# A nanobody against an actinomycete stress-response A/B barrel protein

The nanobody covered a largely helical patch on a stress-response A/B barrel domain-containing protein from Actinomycetes, together with nearby loops and strands. The patch mixed nonpolar side chains with a few polar and charged ones.

Target sequence: MTVHMGMLTLVETSTLADRESIRDGLEALVGVVPGLEKADVHFDLGLKDGNAALVFAMTFDSEESWRGYGAHPAHVAVIQERIAPVLASKSFVQIDGPLA

Starting nanobody sequence: QVQLVESGGGLVQAGDSLRVSCAGSGFTFSDAVGGWFRQAPGKEREFVASIGQDDKTDYADSVRGRFTISRDNAESMMYLQMNSLKPEDTAVYYCAAYMLSEDEDDWGKIILYWGQGTQVTVSS

A model of the two together, with the target as the first chain:
Amino acid sequence: MTVHMGMLTLVETSTLADRESIRDGLEALVGVVPGLEKADVHFDLGLKDGNAALVFAMTFDSEESWRGYGAHPAHVAVIQERIAPVLASKSFVQIDGPLA
Amino acid sequence: QVQLVESGGGLVQAGDSLRVSCAGSGFTFSDAVGGWFRQAPGKEREFVASIGQDDKTDYADSVRGRFTISRDNAESMMYLQMNSLKPEDTAVYYCAAYMLSEDEDDWGKIILYWGQGTQVTVSS
């Protein structure tokens, strides 16, 4: 299993509704994108200034499935419609899964 | 200039079949990833089907086995054949396309083009 994790930092004008829209979009990809088995999305607690706004962990059955995810039209639509308009920066890692 | 135009929507009965079409211009259809999305009243637009390089297809679980995406590159047409229609398939159906790019990781440069939509209504 391959876990694609990311932290998204959003622009200062972004809202809770923006984070919820991103979470809902990412969660909806399960059952749509081949080999995507789980989407875990969590919002930062706001305990320290400068933190990312949210973290996600997308669990794939294989590295090959993760490679197909990047260009999948459903994922592209989430990026273009929900993430890009409020995105300040992003950081990604791919690790062995599953997460416990 | 990229344009996508849907046609073929209408009112049908549950269990019927319907084919919707998407005419594309301003790009080479065979070089694009094409897809169909739908939006029911009061819901967010959702993925239905895609067709990519080498005509590799993909489907949402809710339509798998009932819907078939295809394309005709000579006519610059993409199709969605919808069989065994159910009332829950009622939606505006949108075709979509984008060109694969070396800059896929640059989320500010990805452009997904949309048609204006065609209404499909399935009565019980």
């Amino acid at each position: 299993m391959t876990v694609h994790m990311g932290m998204l930092t959003l622009v200062e004008t972004s809202t809770l509704a923006d984070r919820e829209s991103i979470r809902d979009g990412l969660e909806a990809l399960v059952g749509v994108v081949p080999g995507l088995e789980k989407a875990d999305v969590h919002f930062d607690l706001g305990l320290k200034d400068g933190n990312a706004a949210l973290v996600f962990a997308m669990t794939f059955d294989s590295e090959e499935s993760w490679r197909g995810y990047g260009a999948h039209p459903a994922h592209v639509a989430v990026i273009q419609e929900r993430i890009a308009p409020v995105l300040a920066s992003k950081s990604f890692v791919q690790i062995d899964g599953p997460l416990a | 200039q990229v344009q996508l135009v849907e046609s073929g929507g209408g009112l049908v009965q549950a269990g019927d079949s319907l084919r919707v079409s998407c005419a594309g211009s301003g790009f080479t259809f065979s070089d694009a990833v094409g897809g169909w999305f739908r939006q029911a009243p009061g819901k967010e637009r959702e993925f239905v089907a895609s067709i990519g390089q080498d005509d590799k297809t993909d489907y949402a679980d809710s339509v798998r086995g009932r819907f078939t995406i295809s394309r005709d590159n000579a006519e610059s047409m993409m199709y969605l054949q919808m069989n065994s229609l159910k009332p829950e398939d009622t939606a505006v159906y949108y075709c979509a396309a984008y060109m694969l790019s070396e800059d896929e990781d640059d989320w500010g440069k990805i452009i997904l083009y949309w048609g204006q939509g065609t209404q499909v209504t399935v009565s019980s």

All structures and outcomes here came from computational prediction and assessment of the interface, not from measurement. Numbering runs sequentially along each chain rather than following an antibody scheme.

The nanobody's framework met target residues P73, A74 and A77 and formed salt bridges with E81 and R82. Its CDR2 loop lay near target P34 and H72, while CDR3 reached from A71 to F92. Each mutant was built on the best design so far, called the reference, and compared with it. All mutations were in the nanobody.

## 1. Position 111

The first mutation was I to S at position 111 in CDR3, where isoleucine only grazed target Q80. It was predicted to be neutral, and the reference stood. Serine grazed Q80 too, suggesting that the interface depended little on this side chain.

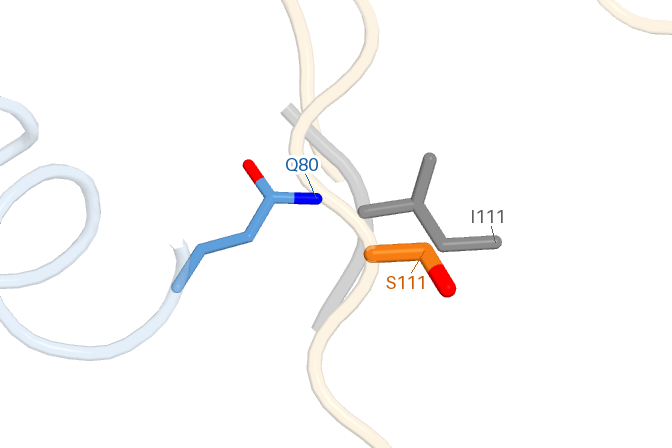
I to S at position 111 beside target Q80, with the old side chain gray, the new one orange and target residues blue. The close-ups each come from a single predicted structure, whose polar contacts are dashed; the description keeps to bonds found in a majority of the models.

## 2. Positions 100 and 112

This mutant combined L to K at position 100 with L to G at position 112, both in CDR3. L100 brushed target A71, while L112 rested on V76 and A77 and hydrogen-bonded to Q80 through the backbone. The pair was predicted to be deleterious, and no reliable binding arrangement emerged. Removing the side chain at 112 plausibly cost nonpolar packing, though the lysine may have contributed.

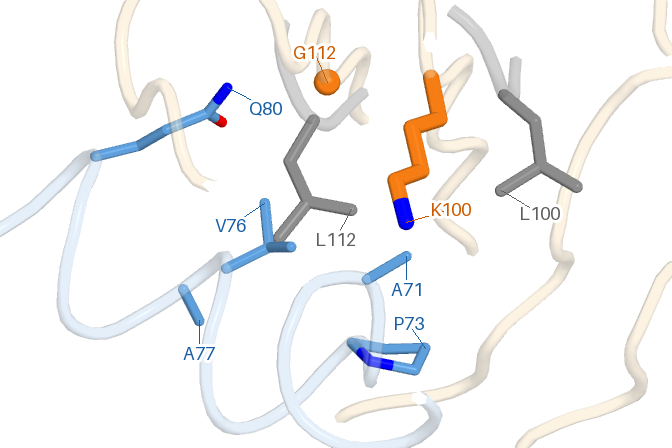
L to G at position 112 and L to K at position 100, with target A71, V76, A77 and Q80.

## 3. Positions 33 and 104

V to D at position 33 in CDR1 came with E to I at position 104 in CDR3. The valine lay against target P73, and the glutamate hardly reached A71. Together they were predicted to be harmful. The complex could not be modelled with confidence, so any explanation is tentative, but burying a charge against proline would be costly.

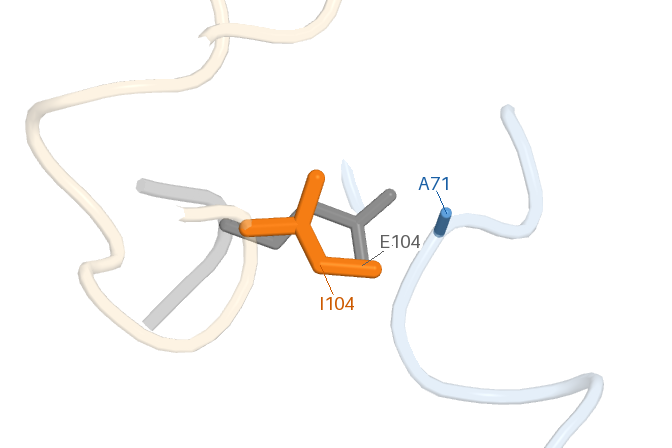
E to I at position 104, with target A71.

## 4. Positions 105 and 107

CDR3 received D to T at position 105 and W to E at position 107. D105 made a backbone hydrogen bond to target K90, and W107 nestled among I79, I83, L87, K90 and F92. This mutant was predicted to be deleterious, and its placement on the target was uncertain. A charged glutamate probably suited those mostly nonpolar surroundings poorly, although threonine's effect was not separated.

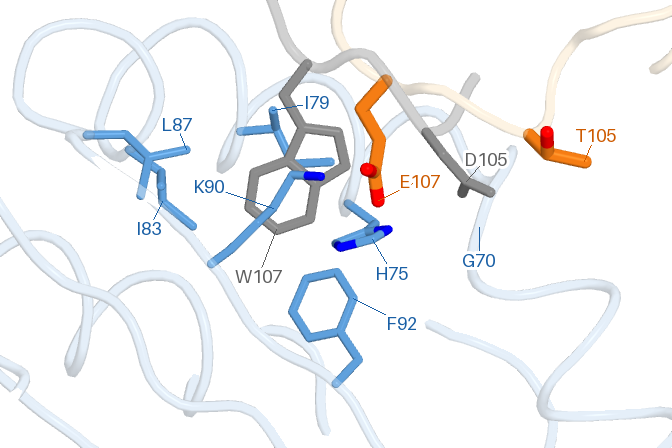
W to E at position 107 and D to T at position 105, laid onto the reference pose with target I79, I83, L87, K90 and F92.

## 5. Position 34

The mutation was G to L at position 34 in the nanobody's CDR1, a site without stable target contact. It was predicted to be beneficial and entered the reference. Leucine made no stable contact either, so contacts did not explain the gain. It may have filled space within the nanobody and supported neighbouring V33.

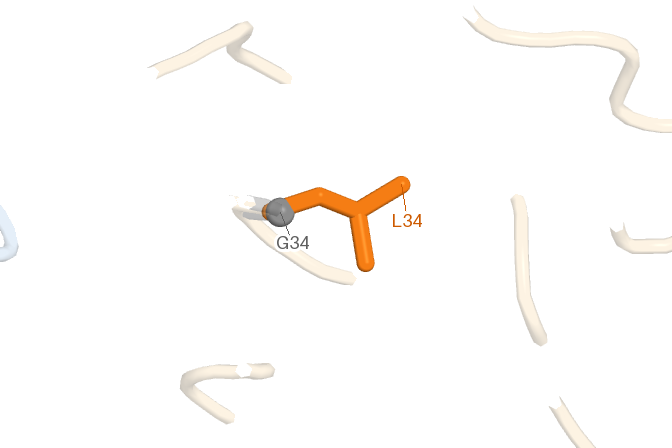
G to L at position 34, with no target residue close enough to draw.

## 6. Positions 98 and 99

Y to F at position 98 was paired with M to E at position 99 in CDR3. The tyrosine touched target A71 and V76, while the methionine had no lasting contact. The combination was predicted to be helpful, and both mutations were carried forward.

F98 touched A71, P73 and V76, nanobody L112 gained packing against Q80, and E99 stayed clear. A ring without a hydroxyl may have suited this nonpolar patch better, but neither mutation was tested alone.

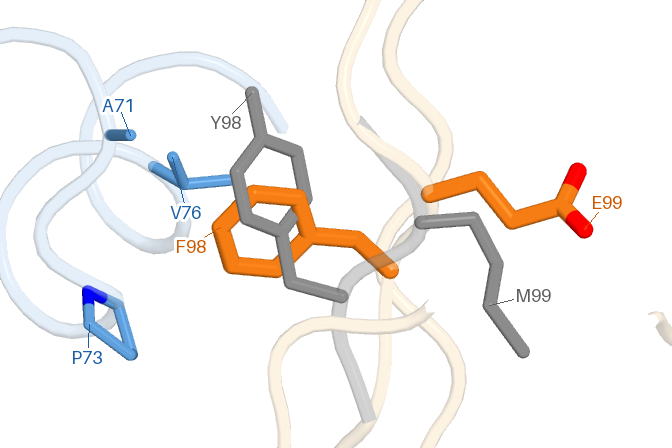
Y to F at position 98 and M to E at position 99, with target A71, P73 and V76.

## 7. Positions 58 and 111

Here D to E at position 58 in CDR2 joined I to S at position 111. D58 lay against target P34 and hydrogen-bonded to H72, and I111 skimmed Q80. The result was predicted to be deleterious.

E58 touched H72 but lost the hydrogen bond and P34, while S111 drew away from the target. Nanobody V33 and F37 lost P73, although D61 gained contacts with target G31. Since the serine had been neutral earlier, the longer acid was the likelier cause.

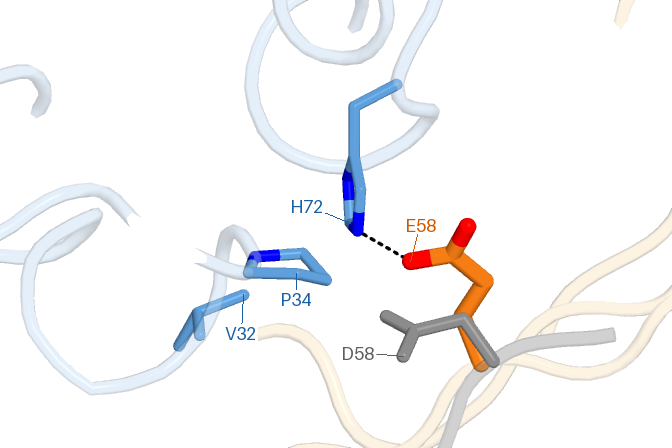
D to E at position 58, with target V32, P34 and H72.

## 8. Positions 105 and 112

This mutant carried D to P at position 105 and L to F at position 112. D105 bonded to target K90 and touched F92, while L112 covered V76, A77 and Q80. The pair was predicted to be harmful. F112 kept the same partners, but P105 traded K90 and F92 for G70. Proline lacks a backbone NH and restricts the loop, either of which could explain the lost bond.

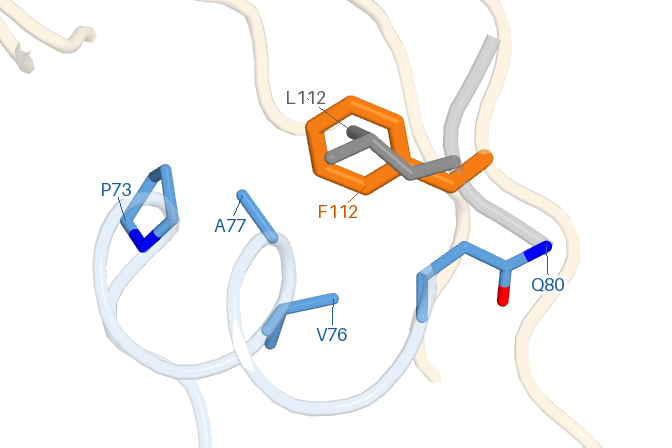
L to F at position 112, with target V76, A77 and Q80.

## 9. Positions 33 and 107

V to T at position 33 accompanied W to Y at position 107. The valine sat on target P73, and the tryptophan occupied the pocket around I79 and F92. These mutations were predicted to be strongly deleterious.

T33 scarcely reached P73, whereas Y107 retained tryptophan's partners. Nanobody F98 lost A71 and L112 lost V76, though contacts formed elsewhere. A more polar residue at 33 and a smaller ring at 107 may both have loosened the fit.

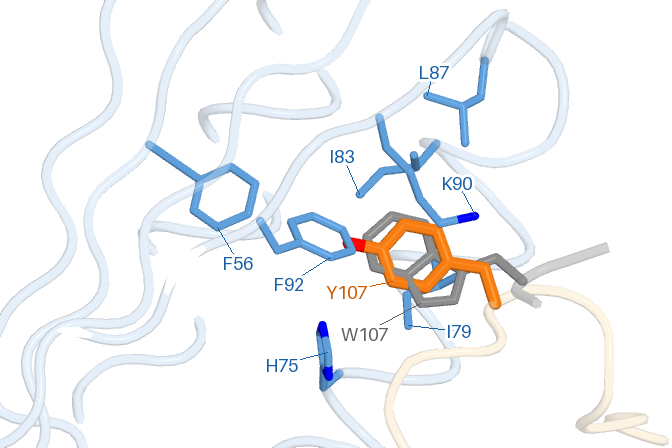
W to Y at position 107, with target I79, I83, L87, K90 and F92.

## 10. Positions 98 and 105

F to L at position 98 was combined with D to E at position 105. F98 spanned target A71, P73 and V76, and D105 engaged K90 and F92. A harmful effect was predicted. L98 kept only V76, and E105 preserved the backbone bond but lost F92. Leucine probably covered less of the patch than a flat ring, though the glutamate could share responsibility.

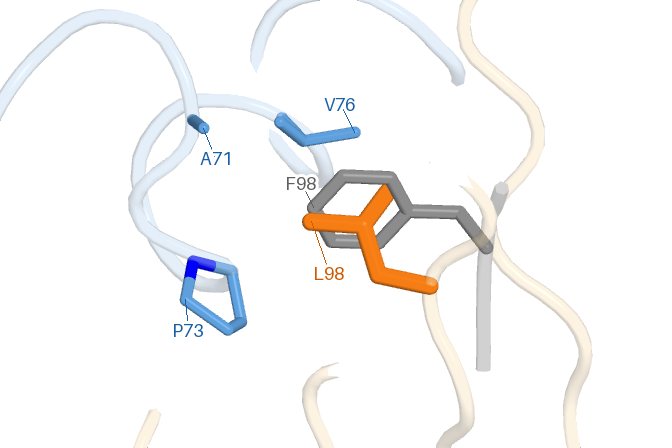
F to L at position 98, with target A71, P73 and V76.

## 11. Position 112

The single mutation was L to H at position 112, where leucine contacted target V76, A77 and Q80. It was predicted to be highly deleterious. Histidine retained only Q80, and nanobody F98 and D105 each lost a contact, although others appeared. The polar ring seemed a poor match for the nonpolar face of the helix.

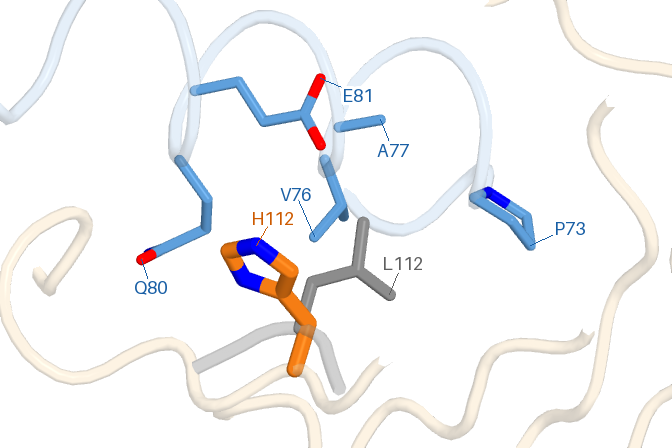
L to H at position 112, with target V76, A77 and Q80.

## 12. Positions 100 and 104

CDR3 took L to P at position 100 and E to P at position 104. L100 just reached target A71, and E104 had no consistent partner. The pair was predicted to be beneficial and became part of the reference.

P100 still only grazed A71, but P104 settled against target W66 and G70. The gain could have come from that packing, from a stiffer loop, or from both.

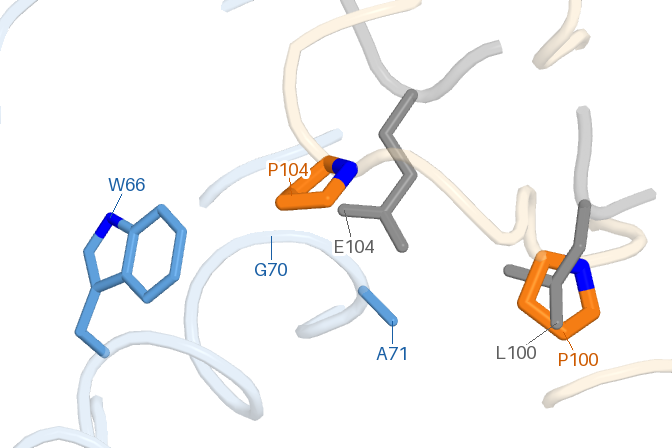
E to P at position 104 and L to P at position 100, with target W66, G70 and A71.

## 13. Position 58

D to Y at position 58 replaced the aspartate that touched target P34 and hydrogen-bonded to H72. The mutation was predicted to be harmful. Tyrosine lay against both residues without forming the bond, suggesting that extra bulk could not replace a well-placed polar interaction.

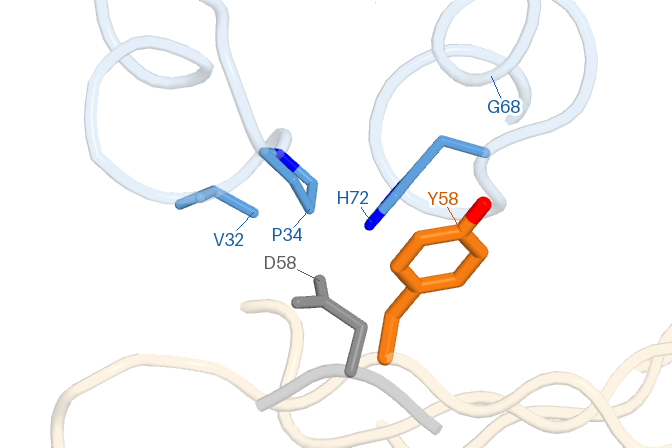
D to Y at position 58, with target P34 and H72.

## 14. Positions 58 and 107

D to H at position 58 came with W to M at position 107. D58 met target P34 and H72, while W107 now reached L8 as well as I79, I83, L87, K90 and F92. The mutant was predicted to be severely deleterious. H58 kept both neighbours but not the hydrogen bond, and M107 lost L8 and L87. The missing bond and an underfilled pocket probably both mattered.

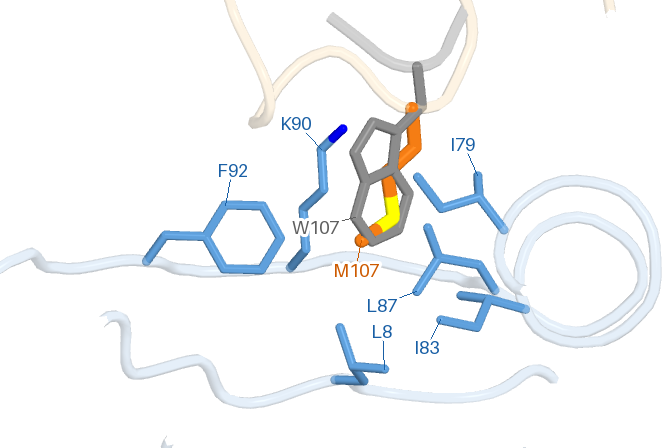
W to M at position 107, with target L8, I79, I83, L87, K90 and F92.

## 15. Positions 98 and 105

The reversion F to Y at position 98 was paired with D to A at position 105. F98 lay on target A71, P73 and V76, and D105 held K90 and F92. This combination was predicted to be very harmful.

Y98 kept P73 and V76 and hydrogen-bonded to the backbone of A71, while A105 lost stable contact altogether. Alanine can make the same backbone bonds as aspartate, so the aspartate side chain may have helped position the loop. The tyrosine's share remained unresolved.

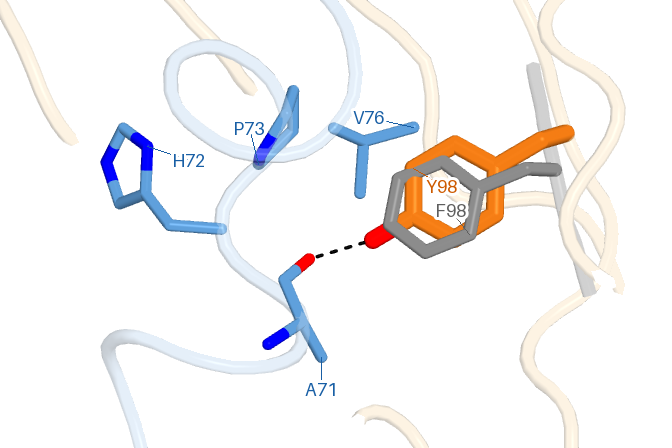
F to Y at position 98, with target A71, P73 and V76.

## 16. Positions 107 and 110

This mutant joined W to I at position 107 with I to Y at position 110 in CDR3. W107 filled its pocket, and I110 touched target V76 and made a backbone hydrogen bond to Q80. A strongly deleterious effect was predicted. I107 lost L8, I83 and L87, while Y110 kept V76 without the bond. Isoleucine was probably too short for the pocket, and tyrosine may have displaced the backbone.

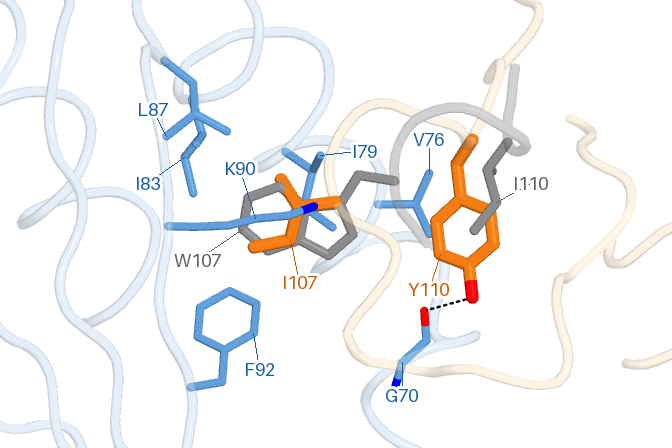
W to I at position 107 and I to Y at position 110, with target V76, I79, I83, L87 and F92.

## 17. Position 101

S to P at position 101 altered a CDR3 residue with no persistent target contact. The mutation was predicted to be helpful and was adopted into the reference. Proline also stayed off the target, leaving the gain unexplained by contacts. It may have favored the loop's bound shape.

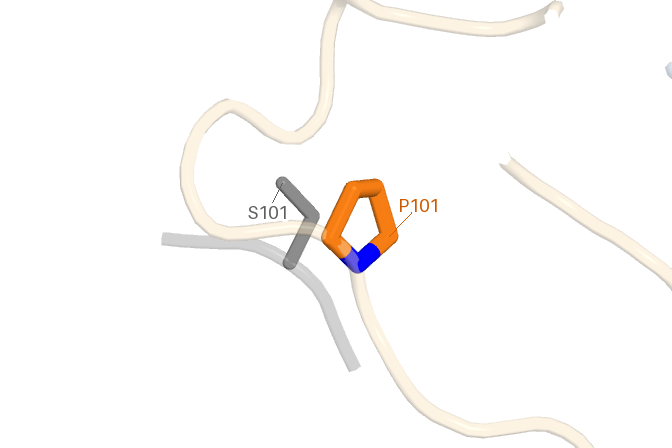
S to P at position 101, with no target residue close enough to draw.

## 18. Positions 98 and 107

F to L at position 98 was tried with W to Y at position 107. The old rings covered the target's P73 patch and its pocket around I79, respectively. The pair was predicted to be deleterious. L98 lost P73, Y107 lost L8 and L87, and nanobody W114 switched its hydrogen bond from target E81 to Q80. Both smaller side chains probably left their sites less well covered.

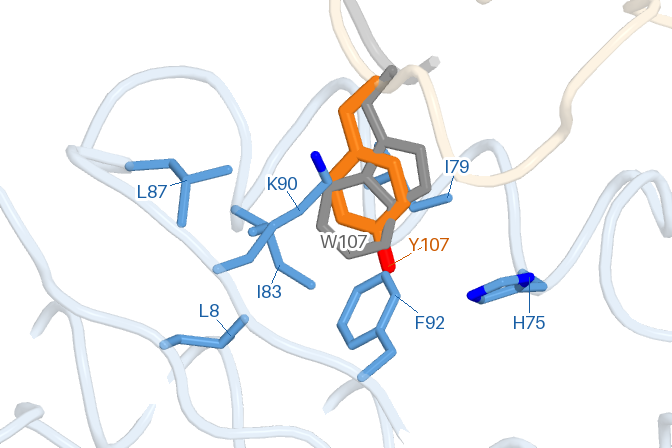
W to Y at position 107, with target L8, I79, I83, L87, K90 and F92.

## 19. Positions 56 and 110

K to I at position 56 in CDR2 accompanied I to V at position 110. K56 had no regular target partner, and I110 by now only brushed target V76 and Q80. The mutant was predicted to be harmful. I56 stayed clear, V110 gained packing on V76 and a backbone bond to Q80, and nanobody L112 lost its packing on Q80. These mixed changes offered no clear explanation.

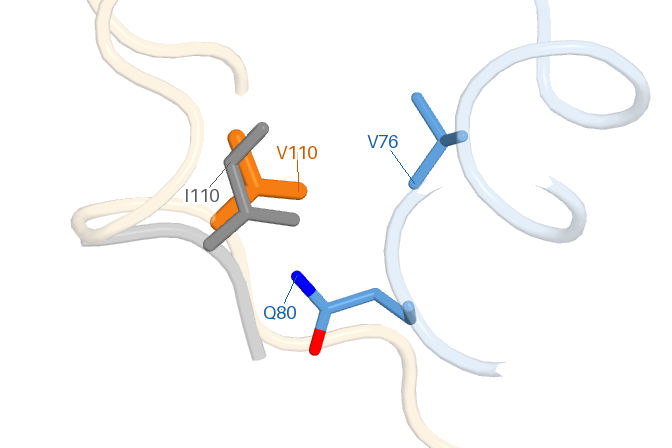
I to V at position 110, with target V76 and Q80.

## The best design and what the target favors

Mutant 17 was the best design, predicted to be far better than the start, with a confidently modelled interface. It carried G to L at position 34, Y to F at position 98, M to E at position 99, and prolines at positions 100, 101 and 104.

Final nanobody sequence: QVQLVESGGGLVQAGDSLRVSCAGSGFTFSDAVLGWFRQAPGKEREFVASIGQDDKTDYADSVRGRFTISRDNAESMMYLQMNSLKPEDTAVYYCAAFEPPEDPDDWGKIILYWGQGTQVTVSS

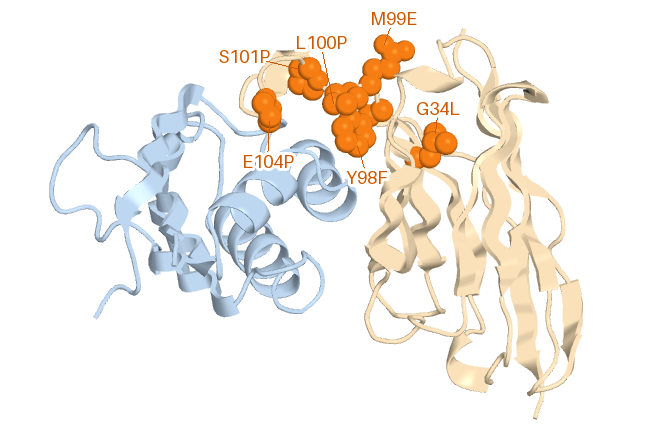
The final complex, with the target pale blue, the nanobody pale orange and the side chains that differ from the start as orange spheres.

The predictions favored three nonpolar anchors on the nanobody: tryptophan at 107 in the target pocket of L8, I79, I83, L87, K90 and F92; phenylalanine at 98 over A71, P73 and V76; and leucine at 112 against V76, A77 and Q80. They also favored valine at 33 on target P73, a short aspartate at 58 bonded to H72, and aspartate at 105 beside K90. The framework's packing through F37 and F47 and its salt bridges through E44 and R45 persisted but were never tested by mutation.

Around these contacts, the predictions favored leucine at 34 and prolines at 100, 101 and 104, possibly for shaping the nanobody itself. They argued against smaller or more polar anchors, polar residues at 33, larger residues at 58, and replacing D105. That evidence was clearest at 58 and 112, where mutations were tested alone, and rested on paired mutations at 33, 98, 105 and 107.